Side-chain substitutions in a minibinder against a DALR domain protein

The target is a DALR anticodon binding domain-containing protein from Actinomadura, or possibly one domain of it.

Target sequence: MLVITVDPARVVTGVINEGTAFGRADVPHMDWDDRPRTWRNPGFVVRYAYARAAWTERWAGEMGVPAGEPHIEAEAERCFAERLADLPGRAAQAEREQDPRPFAFCLERLAAAYHDVHEHCPALPKGDEKPGAAHASRVTLARAARVALGNGLTMVGETPRERI

Starting binder sequence: MKSEEEILREAIEFLKEVEKVEKEEEFESPDLEEEKEEIRKFLNKKNIKKLKKVIKRMKEFIEDTSEFIIEKLKEIN

Backbone model:
Amino acid sequence: MLVITVDPARVVTGVINEGTAFGRADVPHMDWDDRPRTWRNPGFVVRYAYARAAWTERWAGEMGVPAGEPHIEAEAERCFAERLADLPGRAAQAEREQDPRPFAFCLERLAAAYHDVHEHCPALPKGDEKPGAAHASRVTLARAARVALGNGLTMVGETPRERI
Amino acid sequence: MKSEEEILREAIEFLKEVEKVEKEEEFESPDLEEEKEEIRKFLNKKNIKKLKKVIKRMKEFIEDTSEFIIEKLKEIN
Repeated sequence: MLVITVDPARVVTGVINEGTAFGRADVPHMDWDDRPRTWRNPGFVVRYAYARAAWTERWAGEMGVPAGEPHIEAEAERCFAERLADLPGRAAQAEREQDPRPFAFCLERLAAAYHDVHEHCPALPKGDEKPGAAHASRVTLARAARVALGNGLTMVGETPRERI
Repeated sequence: MKSEEEILREAIEFLKEVEKVEKEEEFESPDLEEEKEEIRKFLNKKNIKKLKKVIKRMKEFIEDTSEFIIEKLKEIN
């Protein structure tokens, strides 16, 4: 059995570099419910994660916190990178099987992982904190999340929205 | 202008209005909960300056992230 260790930072930068091509496959549309607007609704969890990542990038720019080299240290950050790496295979599976659900479930897991990163590894300085390399790294993670979740939402037939 | 008591009363009413809309729309937002906690903190301390700042920030957050809450708040007011 071949075990390949993926560098989490390279996964993150790979997503950003590929942009709209990342994880692309002809995935059948998903019909997640619009309501309720709560964490019990997996569609809402995914939609919120996209919006949250987009807000973070925009607000970081307004605060003068640049995107920087990813530096994956926390377990939440590693989990997030692993969920990013899972997407292309699940998209290919959904196309092959003509069933969006394995990919949609992978998006739900990615969204949950990004929510954990956002809450435990914030990109925006709080209080009197000065921006540093950790913040810049986390802005890059937010960018990767926006790309991956945006691509994912689009592939399952939704329009990614910054307003929820 | 407005007295400190008026500012405190308006902050309490603003929180109630937001929570009413959240309940009616079945809406849950961890980011909005953080802002509400900050408002409650400065309400308890009676820190008028920081309270006004956080309320302004929370209104900007709502306008920036969820247009439907703003529409419902306008209907109440």

Every structure and outcome here is a prediction, and none rests on measurement.

The first variant substitutes Asp31Gln in the binder's second helix. Asp31 forms a salt bridge with target Arg52 and lies against target Tyr48, to which it hydrogen-bonds. Predicted affinity falls sharply, and the starting design remains the parent, the sequence on which further substitutions are made. No reliable bound structure emerges. Glutamine is longer and uncharged, so it probably cannot replace the carboxylate beside the arginine.

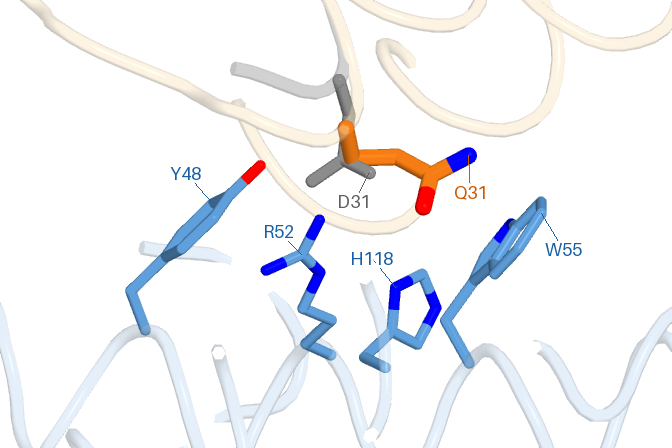
Asp31Gln with target Tyr48, Arg52, Trp55 and His118; in close-ups the old side chain is gray, the new one orange and the target's residues blue. In every panel, a dashed line is a polar contact in that particular model; the discussion ignores those that don't recur across predictions.

Another variant combines Glu25Ser, Glu26Leu, Glu67Ala and Phe68Ile. Binder Glu25 forms salt bridges with target Arg35 and Arg37, while Glu26 rests on target Pro36 and pairs its backbone with that of Arg37. Glu67 grazes target Arg163, and Phe68 contacts target Arg37 and Ile164. The combination is expected to be a far weaker binder and is dropped. Its placement on the target is uncertain. Removing acids near these arginines may be costly, but no single substitution can be blamed.

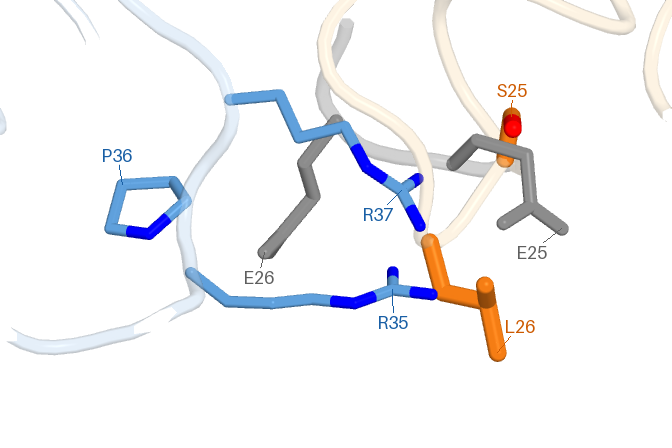
Glu26Leu and Glu25Ser, laid onto the parent's pose, with target Arg35, Pro36 and Arg37.

Phe68Val alone replaces the ring in the binder's fourth helix that lies against target Arg37 and Ile164. It is predicted to strengthen binding, and the variant becomes the parent. Valine keeps the Arg37 contact, and binder Glu26 gains a salt bridge to target Arg35. A compact nonpolar group may let the neighboring loops settle together more easily.

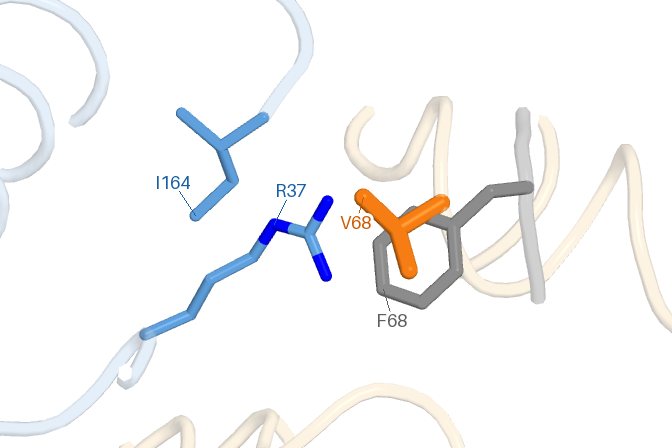
Phe68Val with target Arg37 and Ile164.

Val68Arg puts a long, charged side chain where valine meets target Arg37. This variant ranks lower, so valine stays. The new arginine sits near target Arg35 and Arg37, while binder Glu25 loses its bonds to Arg37 and Glu26 leaves target Pro36. Repulsion between positive charges is the likely cause.

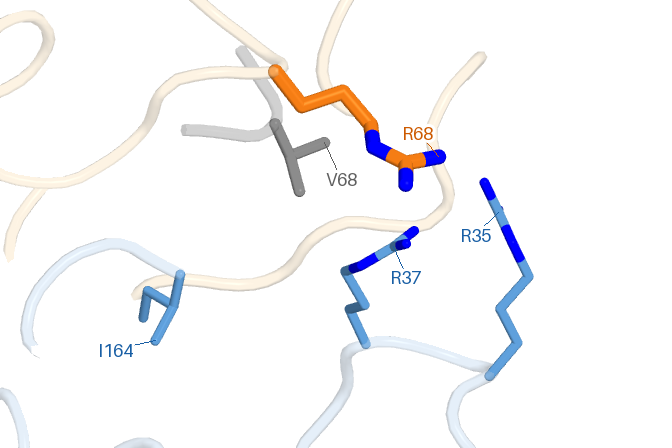
Val68Arg with target Arg35, Arg37 and Ile164.

Glu28Arg reverses a charge in the loop after the binder's first helix. Glu28 touches target Thr38 and makes a backbone-to-backbone hydrogen bond with target Arg37. Predicted affinity is essentially unchanged, and the parent is retained. Arginine preserves both interactions, suggesting that the main chain matters more here than the charge.

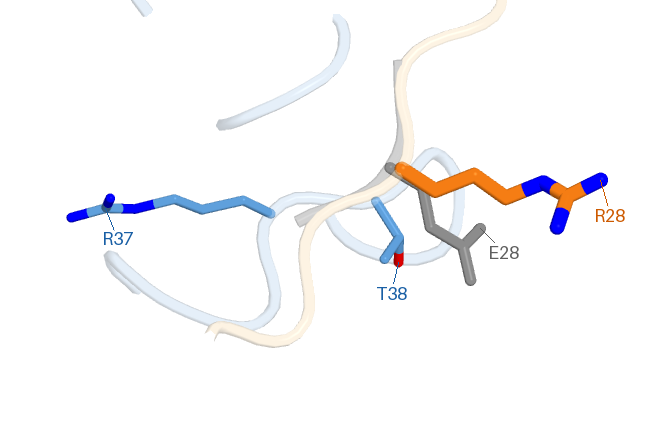
Glu28Arg with target Arg37 and Thr38.

Thr65Phe lies in the binder's third helix, where threonine touches target Trp55 and Trp59 and bonds through its backbone to target Ile164. Predicted affinity rises, and the substitution is carried forward. Phenylalanine keeps the backbone bond and the Trp55 contact, gives up Trp59, and nestles against target Tyr48, Ala51, Arg52 and Ile164. Elsewhere, binder Glu60 meets target Trp59 and Glu28 bonds to the backbone of target Trp39, although some bonds to target Arg35 are lost. The ring probably fills a largely nonpolar hollow that threonine is too small to occupy.

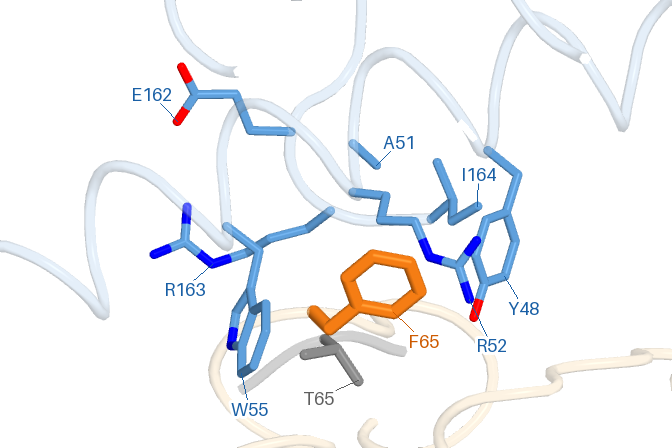
Thr65Phe with target Tyr48, Ala51, Arg52, Trp55, Glu162, Arg163 and Ile164.

Lys2Met, Lys53Phe, Glu60Lys and Asp64Gly are made together. Neither binder Lys2 nor Lys53 has a lasting contact with the target. Glu60 rests on target Trp59, while Asp64 touches target Trp55 and holds target Arg58 through a salt bridge and a backbone hydrogen bond. The variant is expected to be a stronger binder and becomes the parent. Met2 and Phe53 stay clear of the target, Lys60 still meets Trp59, and Gly64 keeps only the backbone bond. These contacts do not explain the gain, which cannot be assigned to any one substitution.

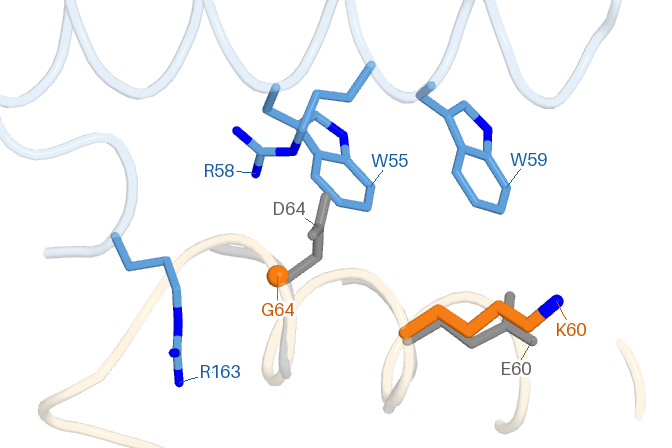
Asp64Gly and Glu60Lys with target Trp55, Arg58, Trp59 and Arg163.

Phe27Leu changes a binder loop residue whose ring lies among target Arg37, Phe44 and Ile164. It is predicted to weaken binding greatly and is discarded. Leucine reaches Arg37 and Phe44 but not Ile164. Binder Val68 also parts from Arg37, and Glu28 loses its bond to target Trp39. The broad ring seems to brace this region in a way that a smaller aliphatic group cannot.

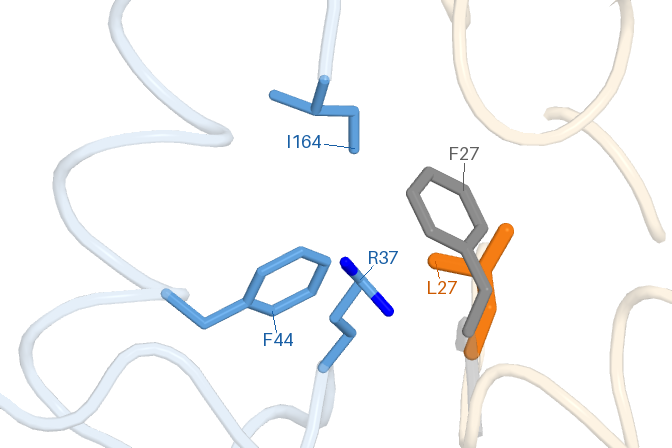
Phe27Leu with target Arg37, Phe44 and Ile164.

Phe42Tyr adds a hydroxyl to a residue of the binder's second helix that has no persistent target contact. The variant ranks about level with the parent and is not adopted. Tyrosine also stays away from the target, as fits a conservative change outside the interface.

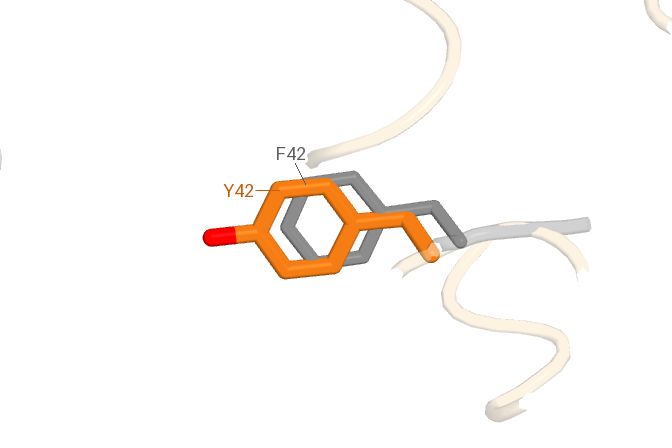
Phe42Tyr, with no target residue near enough to be drawn.

The next variant joins Glu26Trp, Glu28Leu, Ser29Ile and Phe61Met. Binder Glu26 and Glu28 pair with the backbone of target Arg37, and Glu28 also touches target Thr38 and Trp39, bonding to the latter's backbone. Ser29 hydrogen-bonds to target Tyr48, and Phe61 leans on target Trp55. Predicted affinity falls steeply, leaving the parent in place. The binder finds no dependable position on the target. Bulky nonpolar groups may disrupt the hydrogen-bonded loop, though the loss of the Phe61 ring could also contribute.

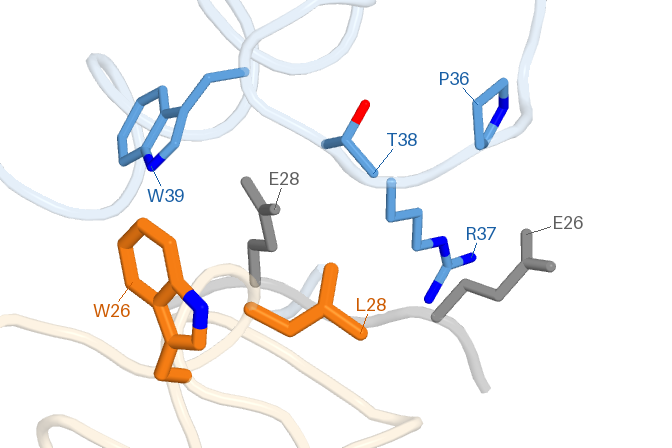
Glu28Leu and Glu26Trp with target Pro36, Arg37, Thr38 and Trp39.

Ser66Gly removes a side chain that only brushes target Ile164, in the link between the binder's third and fourth helices. The variant ranks lower and is set aside. Glycine keeps the faint contact, and binder Glu67 now meets target Arg163. The contacts offer no clear explanation, but glycine may loosen the backbone next to Phe65.

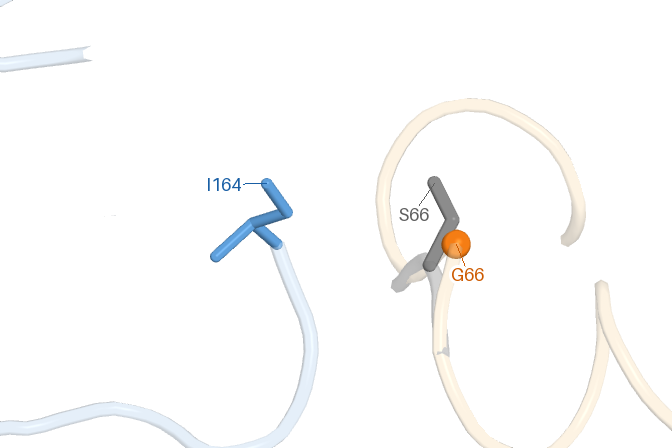
Ser66Gly with target Ile164.

Ile70Gly truncates a residue of the binder's fourth helix that makes glancing contact with target Arg163. Predicted affinity holds roughly steady, and the parent stands. Glycine has no stable target contact, while binder Glu67 comes to rest against Arg163. The isoleucine apparently adds little to the interface.

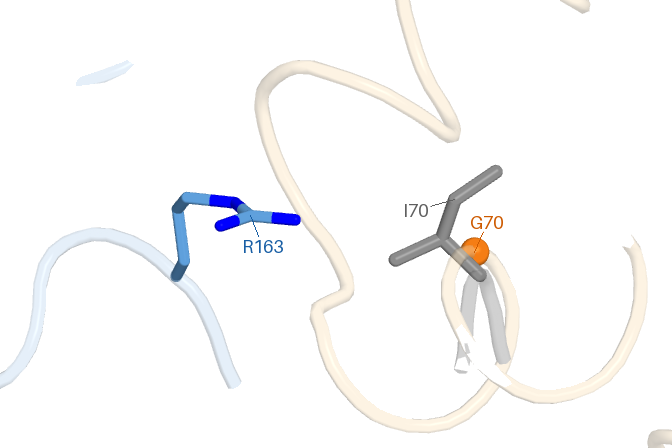
Ile70Gly with target Arg163.

Asp31Asn removes a charge with little change in size. In the current parent, binder Asp31 hydrogen-bonds to target Tyr48 and His118 and forms the salt bridge with target Arg52. The substitution is predicted to weaken binding and is not kept. Asparagine hydrogen-bonds to Tyr48 and Arg52, but the salt bridge and the His118 bond disappear. Taken with the glutamine variant, this suggests that the negative charge itself matters.

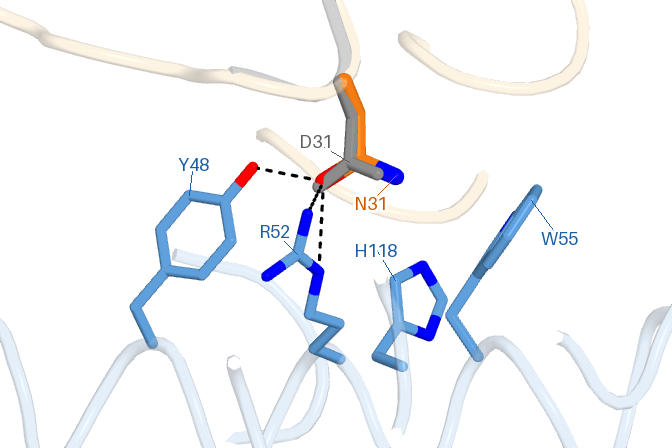
Asp31Asn with target Tyr48, Arg52, Trp55 and His118.

Val68Ser makes a small polar residue of the binder valine, which now contacts both target Arg37 and Ile164. A weaker binder is expected, so valine is again retained. Serine hydrogen-bonds to Arg37 and to the backbone of Ile164. These bonds probably fail to repay the loss of nonpolar contact and the cost of stripping water from a hydroxyl.

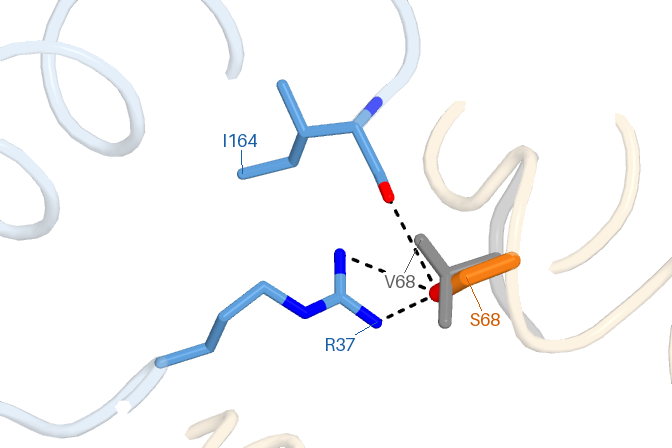
Val68Ser with target Arg37 and Ile164.

Ser29Asp alters the binder loop residue that lies against target Tyr48 and hydrogen-bonds to it. The variant ranks lower and is not carried forward. Aspartate keeps both interactions, but binder Glu25 and Glu26 lose backbone bonds to target Arg37, and Asp31 now bonds to Tyr48 through its backbone instead of its side chain. The larger, charged group may push the loop out of position, outweighing new contacts between binder Glu67 and target Arg163 and Ile164.

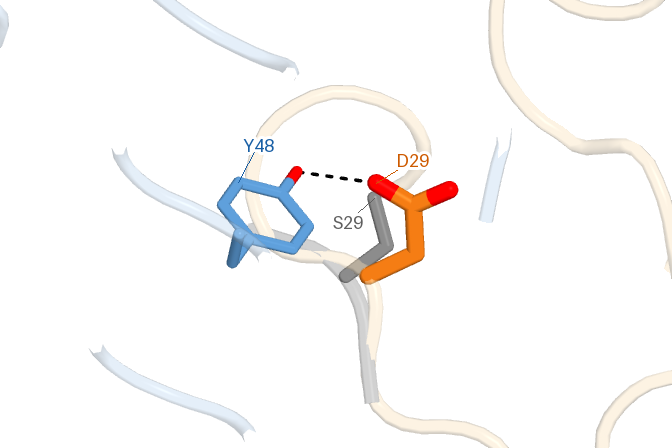
Ser29Asp with target Tyr48.

The best design overall carries Lys2Met, Lys53Phe, Glu60Lys, Asp64Gly, Thr65Phe and Phe68Val. It ranks far higher than the starting design, and its interface is predicted with confidence.

Final binder sequence: MMSEEEILREAIEFLKEVEKVEKEEEFESPDLEEEKEEIRKFLNKKNIKKLKFVIKRMKKFIEGFSEVIIEKLKEIN

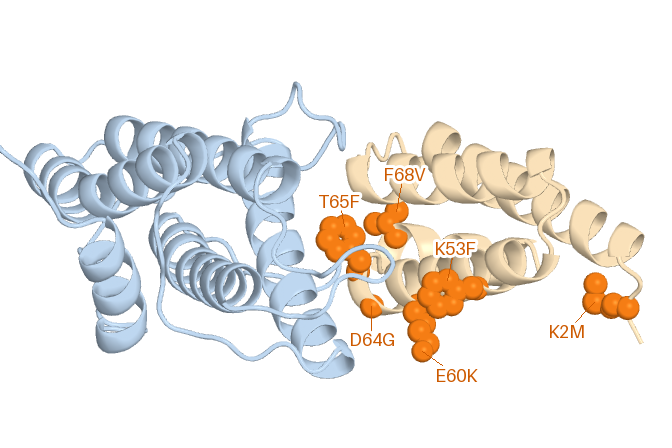
The final complex, with the target pale blue, the binder pale orange and side chains that differ from the start as orange spheres.

Against this target, the predictions favor aromatic rings at binder positions 27 and 65, the former among target Arg37, Phe44 and Ile164 and the latter between target Tyr48 and Trp55. Binder position 31 does best with aspartate facing target Arg52, and position 29 with a small, neutral hydrogen-bonding partner for Tyr48. Position 68 prefers a compact nonpolar side chain to a large ring, a hydroxyl or a positive charge. The favored designs also keep binder Glu25 beside target Arg35 and Arg37, and the backbone of residues 26 and 28 paired with Arg37, though the acid at 25 is never tested alone. Binder positions 28, 42 and 70 tolerate the single substitutions tried. The predictions argue against neutralizing position 31, shrinking the ring at 27, placing glycine at 66, or adding an acid at 29.